Scientist: The target is a bacterial pseudouridine synthase: MEILFEDDDLVAVDKPAGIPVIPGRNGGESLRDRLEAERGAKIWVVHRLDAGTSGALVFAKNAAAHRALSLAFEGREVEKRYLAIVEGEPAGDELRIDVPLHAARKGRMRPARPDEADAKPSVTDVRVLERLGSFSLVEARPLTGRQHQIRVHLKSIGHSLAVDPAYGSRERLELPGAKLERTPLHAARLSLPHPKGGRRLVVEAPLATDLTTFLDALRKPE

The starting design is a 91-residue minibinder: MSEEELEDLVYQGIVLLHQFFKAVESGLSAEAAAAKVRRLFGSSGAMPYFEELLAEFVEATREVVTPERAEELALQQFDKLEEWAERMRRR

Here is the predicted structure of the unmutated complex.
């Protein structure tokens, strides 16, 4: 497990794609369980990434840090930046997707109807970093933290992730010399108040190798 | 059209509805709201399906004066979207 930052109060890791943060309904190893086993000590979950998502993830190492970090995530004091590879080319350079989300079947999410009482406010800012023809690289900044928010928001404007088994048009994608076998969504940067004293801590995870390889393939002519 | 493709279009129509009427509520003209929504979809293949719907939104909101009226119009336009979806399912 690659450690991005660690002190007495928290540990930040670069989460690989393909493992859930907490155990699923049918069991199996989670990232939390793996870290606890490796360290011989309890850690606390303060936020999650989807199983297919890679990148920066923070755990608390004690109860006081757990409480402080949980409040920071709930109070929207945490700034999140994701990198994503989406289908097509959004027209504007900067977009705000401000659409409430509602639970759907089988653990999925969907846009809420205008009259739905249980709709959860959901806002994602998107900036197009590079237009690559059939695909684009974007930065996504969720201002809220709803389940599958970025994935559903991107799908709902017709620019889904290039691969997404639940919300996209394909479960894998292959180019000469490159392939994607998971959601190309990466938590590249977190900025959060440290649980002691409140100094801003910035955690950065380099773009996952499968994503850089795929982007390099898209950039090559012919 | 498959049932899945139709469901995706319905959800995208709901997003178009939310984004358009939020823009009108914030003070944009109907035409400016339509332009903003088109930018969300960009090169998406879904936009041709919604051009007629968007034109109806523009006509319906030329004289919107209150947020309550905008919400009422959004519900009316949502009903039309659902009716459209039902017709497509029966084919």
């Amino acid at each position: 497990m690659e450690i991005l930052f660690e002190d007495d109060d928290l540990v930040a890791v670069d989460k690989p794609a393909g493992i859930p943060v907490i155990p699923g309904r049918n069991g199996g190893e989670s990232l939390r369980d793996r870290l606890e086993a490796e360290r011989g000590a309890k850690i606390w979950v303060v936020h999650r990434l989807d199983a297919g998502t890679s990148g920066a993830l923070v755990f608390a190492k004690n109860a006081a840090a757990h409480r402080a970090l949980s409040l920071a995530f709930e109070g929207r004091e945490v700034e999140k930046r994701y990198l994503a590879i989406v289908e097509g080319e959004p027209a504007g350079d900067e977009l705000r997707i401000d659409v409430p989300l509602h639970a759907a079947r089988k653990g999925r999410m969907r846009p809420a109807r205008p009259d739905e009482a249980d709709a959860k406010p959901s806002v994602t800012d998107v900036r197009v970093l590079e237009r690559l023809g059939s695909f684009s690289l974007v930065e996504a900044r969720p201002l809220t933290g709803r389940q599958h928010q970025i994935r559903v928001h991107l799908k709902s404007i017709g620019h889904s992730l290039a691969v997404d088994p639940a919300y996209g048009s394909r479960e894998r994608l292959e180019l000469p010399g490159a392939k994607l076998e998971r959601t190309p969504l990466h938590a590249a940067r977190l900025s959060l108040p440290h649980p002691k004293g409140g100094r801003r801590l910035v955690v950065e995870a380099p773009l996952a190798t499968d994503l850089t390889t795929f982007l390099d393939a898209l950039r090559k002519p012919e | 059209m498959s049932e899945e493709e139709l469901e995706d279009l319905v959800y995208q129509g709901i997003v178009l509805l939310h984004q358009f009427f939020k823009a009108v509520e914030s003070g944009l003209s109907a035409e400016a709201a339509a332009a903003k929504v088109r930018r969300l979809f960009g090169s998406s293949g879904a936009m041709p399906y919604f051009e007629e719907l968007l034109a109806e939104f523009v006509e319906a909101t030329r004289e919107v004066v209150t947020p309550e009226r905008a919400e009422e119009l959004a519900l009316q336009q949502f009903d039309k979207l659902e009716e459209w979806a039902e017709r497509m399912r029966r084919r």

Where do they meet?

Colleague: The binder's first helix lies across the target's Val99, Pro111 and Ser156, with target Lys155 and Asp98 on either side. Its second helix meets target Leu95 and Ile157, and its fourth covers the target loop from Arg113 to Asp115. Every structure and binding outcome here is a prediction, with no measurement behind it.

Scientist: What about swapping the binder's isoleucine 14 to leucine, leucine 40 to glutamate and threonine 61 to isoleucine?

Colleague: That variant is predicted to improve binding and becomes the current lead. In helix 2, Glu40 keeps target Leu95, leaves Ile157 and forms a backbone hydrogen bond with Gly92, while binder Phe41 also reaches Leu95. Position 14 trades target Arg113 for Pro114, and Ile61 lies outside the interface. No single swap can take the credit.

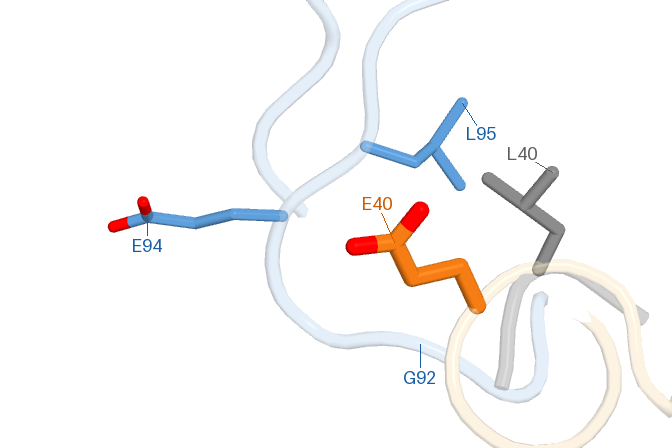
Leucine 40 to glutamate, with the old side chain gray, the new one orange, and target Gly92, Glu94 and Leu95 blue. Dashes in these pictures mark polar contacts in a single prediction; only those that persist from model to model count as bonds in the text.

Scientist: And glutamate 40 to tyrosine?

Colleague: It is expected to reduce affinity sharply. Glu40 sits against target Gly92 and Leu95, whereas this variant has no reliable placement. The ring may fit that spot poorly.

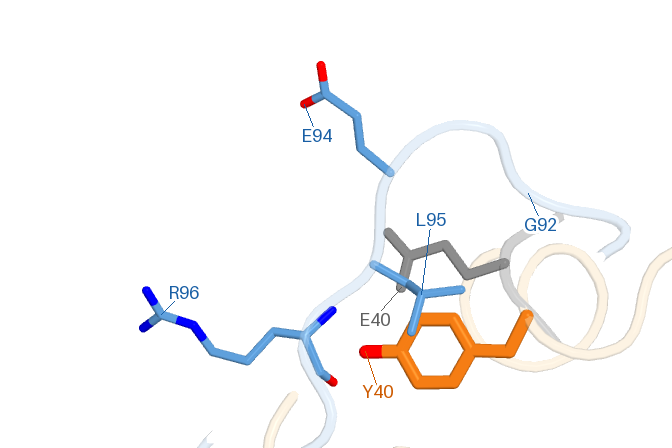
Glutamate 40 to tyrosine, near target Gly92, Glu94, Leu95 and Arg96.

Scientist: How about aspartate 8 to histidine, phenylalanine 41 to tryptophan and glycine 42 to glutamine?

Colleague: Together they are predicted to impair binding severely, leaving the docking uncertain. They remove Asp8's salt bridge to target Lys155, enlarge the ring against target Leu95 and Ile157, and replace a flexible loop glycine. Any of these could be responsible.

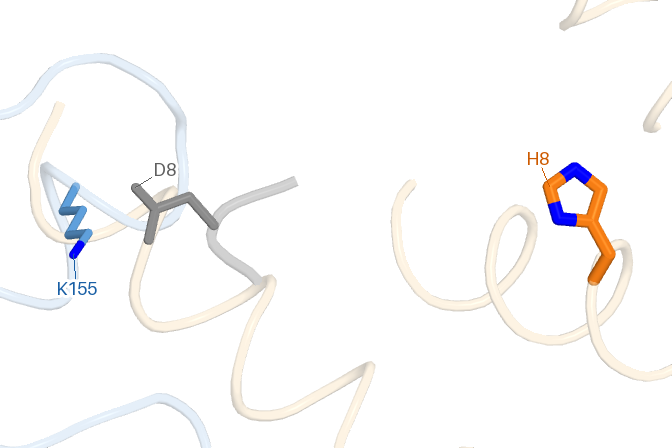
Aspartate 8 to histidine, beside target Lys155.

Scientist: What does aspartate 8 to glutamine do alone?

Colleague: It is expected to reduce affinity. Gln8, in helix 1, still touches target Lys155, but a neutral amide cannot form the salt bridge, which suggests the charge is useful.

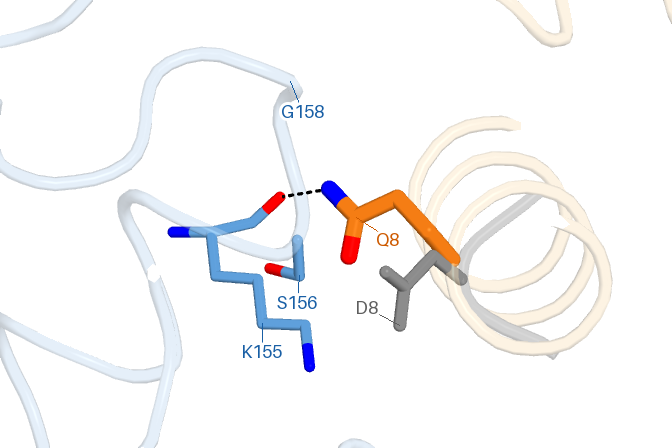
Aspartate 8 to glutamine, with target Lys155, Ser156 and Gly158.

Scientist: And alanine 74 to lysine, in helix 4?

Colleague: This is expected to enhance affinity, and it joins the current lead. Both side chains rest on target Pro114. Elsewhere, binder Gln12 gains contact with target Gly158 and binder His18 with target Pro100, while binder Gln19 bonds to the backbone of target Asp98. The benefit may come from helix 1 seating better, though it also sheds some packing.

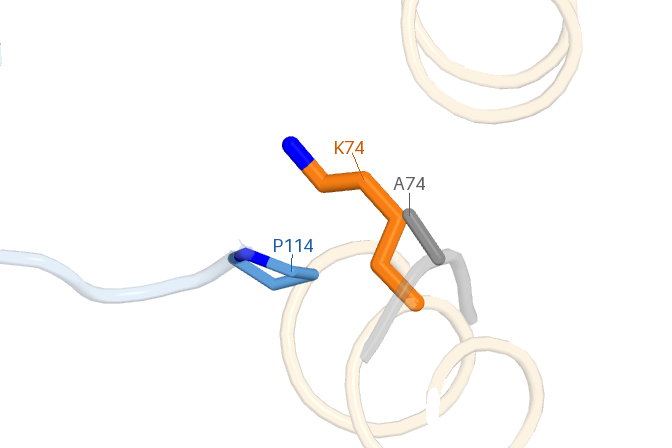
Alanine 74 to lysine, beside target Pro114.

Scientist: What about serine 44 to aspartate, in the loop after helix 2?

Colleague: It is predicted to impair binding greatly. Ser44 only grazes target Ile157, and Asp44 has no lasting partner, but neighbouring Ser43 loses its hydrogen bonds to target Ala91 and His159. The new charge probably disturbs the loop.

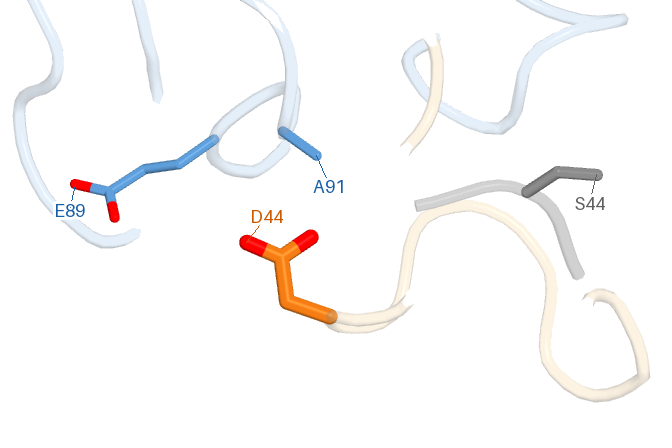
Serine 44 to aspartate, near target Glu89 and Ala91.

Scientist: Suppose we return leucine 14 to isoleucine?

Colleague: The reversal is predicted to improve binding, so the current lead takes it. Leu14 leans on target Pro111, whereas Ile14 just brushes Pro111 and Ala112. Binder His18 gains target Pro114, and binder Asp8 exchanges its salt bridge with target Lys155 for packing. Isoleucine's shape may suit its neighbours, but the contacts offer no clear explanation.

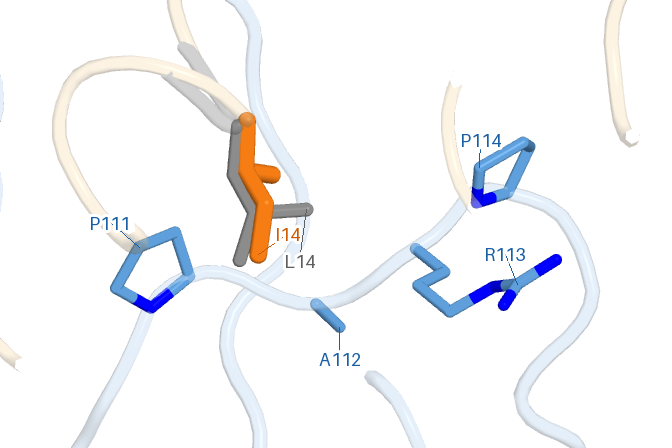
Leucine 14 to isoleucine, alongside target Pro111 through Pro114.

Scientist: How do valine 15 to leucine, lysine 22 to aspartate and arginine 39 to glutamine fare?

Colleague: They are expected to reduce affinity drastically, and no dependable complex emerges. Val15 fits against target Val99 and Ser156, where leucine might crowd. Lys22 pairs with target Asp98, which aspartate would likely repel. Arg39 hardly meets the target, but the effects cannot be separated.

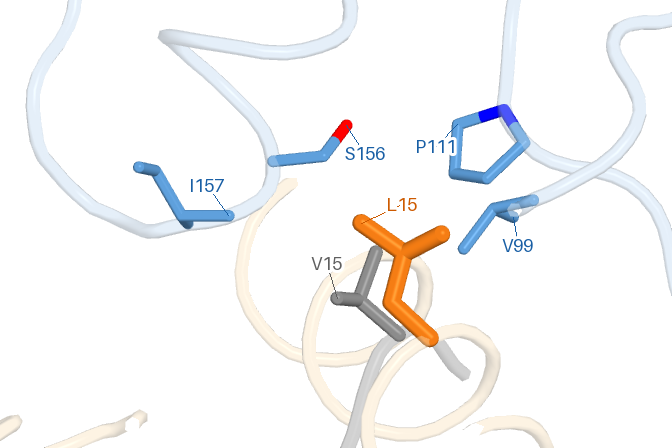
Valine 15 to leucine, among target Val99, Pro111, Ser156 and Ile157.

Scientist: And threonine 66 to proline?

Colleague: That swap is predicted to impair binding severely. Thr66 lies in a loop with no stable target contact, yet the variant cannot be placed reliably. Proline restricts the backbone and might distort the approach to helix 4.

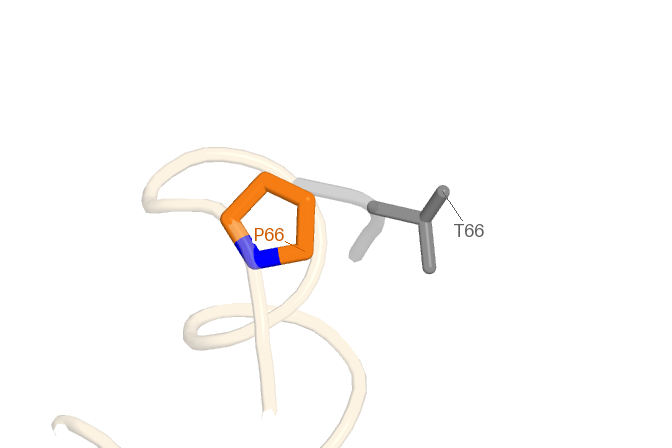
Threonine 66 to proline, with no target residue close enough to draw.

Scientist: What about histidine 18 to aspartate, lysine 22 to tyrosine and phenylalanine 78 to glutamate?

Colleague: This set is expected to reduce affinity greatly, with no settled binding mode. In the current lead, His18 touches target Val99, Pro100 and Pro114 and bonds to the Ala112 backbone, Lys22 pairs with target Asp98, and Phe78 covers target Arg113 and Pro114. Losing those rings and the charge pair together plausibly removes too much.

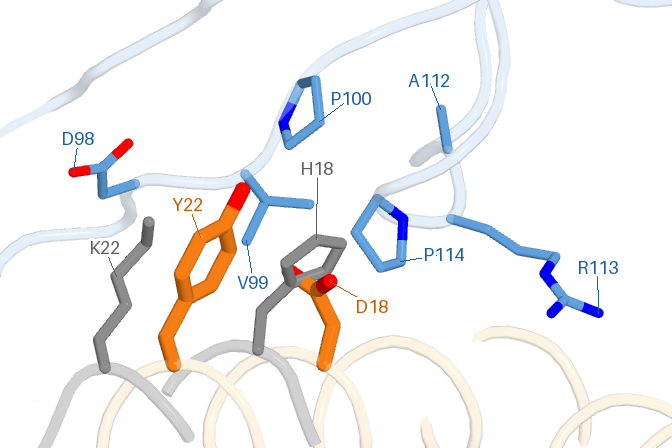
Histidine 18 to aspartate and lysine 22 to tyrosine, near target Asp98, Val99, Pro100 and Ala112.

Scientist: And isoleucine 14 to aspartate, valine 15 to arginine and phenylalanine 41 to methionine?

Colleague: They are predicted to impair binding heavily, and the binder's position becomes unclear. Charges replace nonpolar side chains facing target Pro111 and Val99, and the ring on target Leu95 and Ile157 disappears. Burying those charges may be part of the cost.

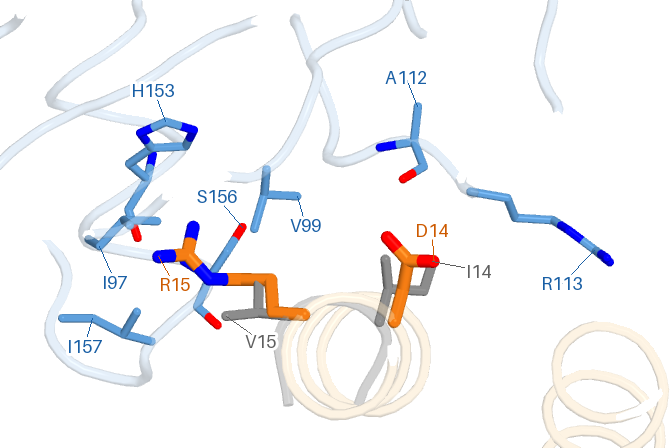
Valine 15 to arginine and isoleucine 14 to aspartate, near target Val99, Ala112, Ser156 and Ile157.

Scientist: What happens with just phenylalanine 78 to aspartate?

Colleague: It is expected to reduce affinity steeply. The ring's packing on target Arg113 and Pro114 goes, and a negative charge lands near target Asp115. Lost packing and repulsion probably both contribute.

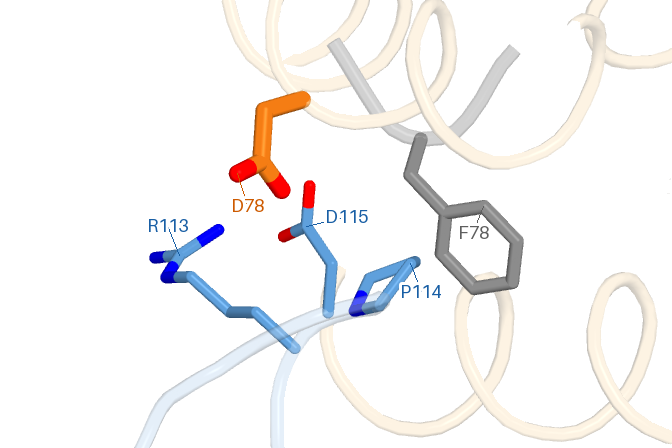
Phenylalanine 78 to aspartate, beside target Arg113, Pro114 and Asp115.

Scientist: How about glutamine 12 to arginine, glycine 42 to glutamate and phenylalanine 78 to glutamate?

Colleague: The combination is predicted to impair binding badly and yields no trustworthy arrangement. Gln12 normally lies on target Ser156 and Gly158, and Gly42 skims target Ala91. An acid replacing Phe78 is suspect, given the aspartate result, though the other swaps may matter too.

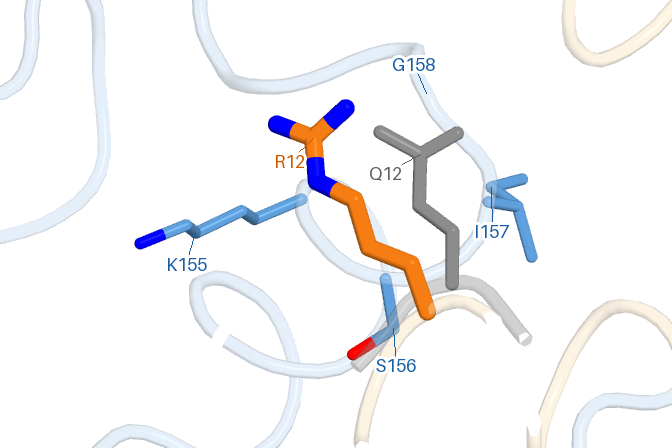
Glutamine 12 to arginine, alongside target Lys155 through Gly158.

Scientist: And glutamate 40 to valine?

Colleague: Valine is expected to reduce affinity by a wide margin. It contacts target Leu95 and Ile157 but lacks the backbone bond to Gly92. Binder Phe41 loses target Leu95, and binder Ser43 loses target His159, so the added packing seems to come at its neighbours' expense.

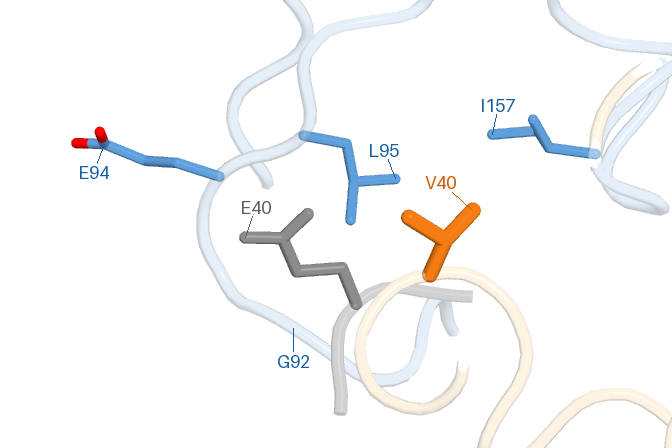
Glutamate 40 to valine, with target Gly92, Glu94, Leu95 and Ile157.

Scientist: What of glutamine 19 to histidine, glutamate 40 to tryptophan and phenylalanine 78 to histidine?

Colleague: That variant is predicted to impair binding. His19 keeps the bond to the target's Arg96 backbone and adds one to Asp98, and His78 still covers target Arg113 and Pro114. Trp40 gives up target Gly92 to spread over Pro90, Glu94, Leu95, Val126 and Ile157. Meanwhile, binder His18 loses target Pro100 and its bond to Ala112. These losses may outweigh the new contacts.

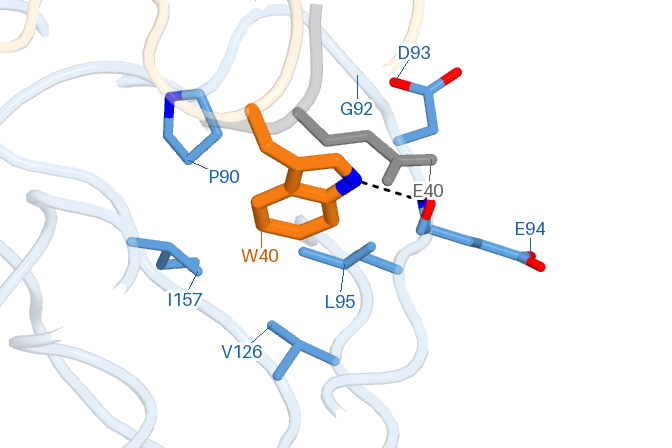
Glutamate 40 to tryptophan, among target Pro90, Glu94, Leu95, Val126 and Ile157.

Scientist: And leucine 75 to aspartate, in helix 4?

Colleague: It is expected to reduce affinity greatly. Leu75 rests against target Asp115, while Asp75 holds no contact, perhaps because the acids repel. The binder shifts, breaking its Glu7 salt bridge to target Arg105 and losing packing on target Lys155 and Ser156.

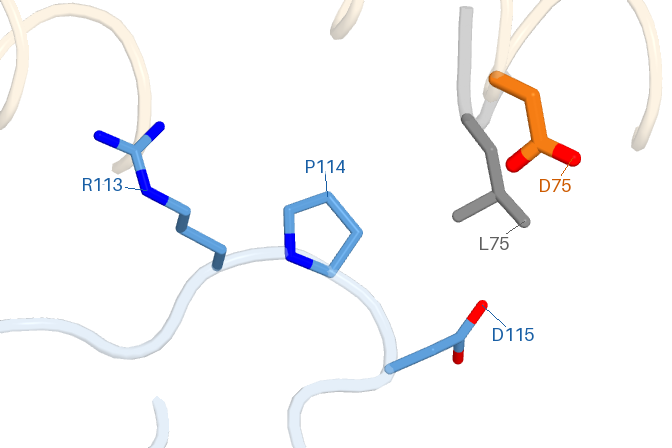
Leucine 75 to aspartate, near target Arg113, Pro114 and Asp115.

Scientist: What about glutamate 40 to aspartate?

Colleague: Predicted binding is essentially unchanged, and the current lead keeps Glu40. Asp40 preserves the backbone bond to target Gly92 and touches Leu95, so either acid seems to support this geometry.

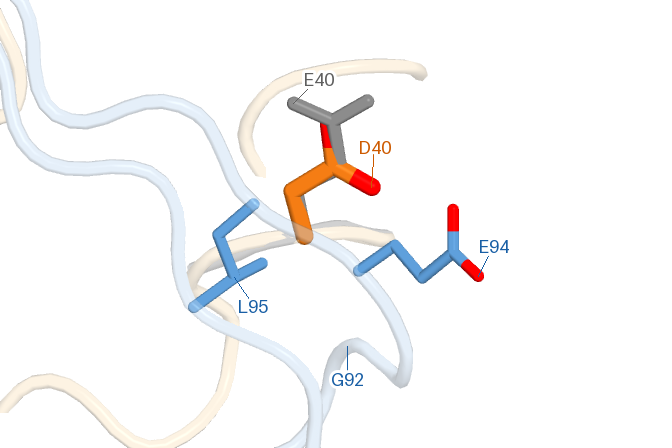
Glutamate 40 to aspartate, beside target Gly92, Glu94 and Leu95.

Scientist: Which design comes out best overall?

Colleague: It is this one: MSEEELEDLVYQGIVLLHQFFKAVESGLSAEAAAAKVRREFGSSGAMPYFEELLAEFVEAIREVVTPERAEELKLQQFDKLEEWAERMRRR

It carries leucine 40 to glutamate, threonine 61 to isoleucine and alanine 74 to lysine. Together they are expected to enhance affinity greatly over the start, and the interface is modelled with confidence.

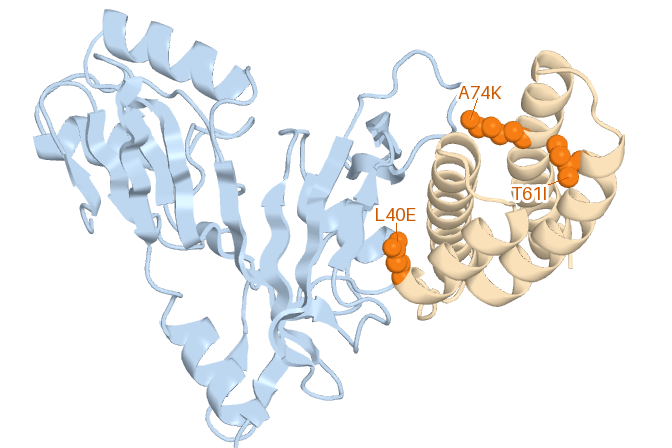
The whole final complex, with the target pale blue, the binder pale orange and side chains that differ from the start as orange spheres.

Scientist: So what does this target want from a binder?

Colleague: Along helix 1, the predictions favor compact nonpolar Ile14 and Val15, Tyr11 against target Arg110 and Pro111, and His18 and Gln19 bonding to the target backbone. Complementary charges flank them: binder Glu7, Asp8 and Lys22 face target Arg105, Lys155 and Asp98, respectively. Of these positions, only 8 and 14 are swapped alone, so the rest are less certain.

Around helix 2, they favor an acid at binder position 40 with its backbone on target Gly92, Phe41 on target Leu95 and Ile157, and a loop that preserves binder Ser43's hydrogen bonds. In helix 4, they favor Lys74, Leu75 and a ring at 78 against the target's Arg113 to Asp115 loop, with binder Asp79 and Glu82 pairing with that arginine.

They disfavor acids at binder positions 44, 75 and 78, valine or tyrosine at 40, and proline at 66. Extra packing appears to be a poor trade when it displaces existing hydrogen bonds.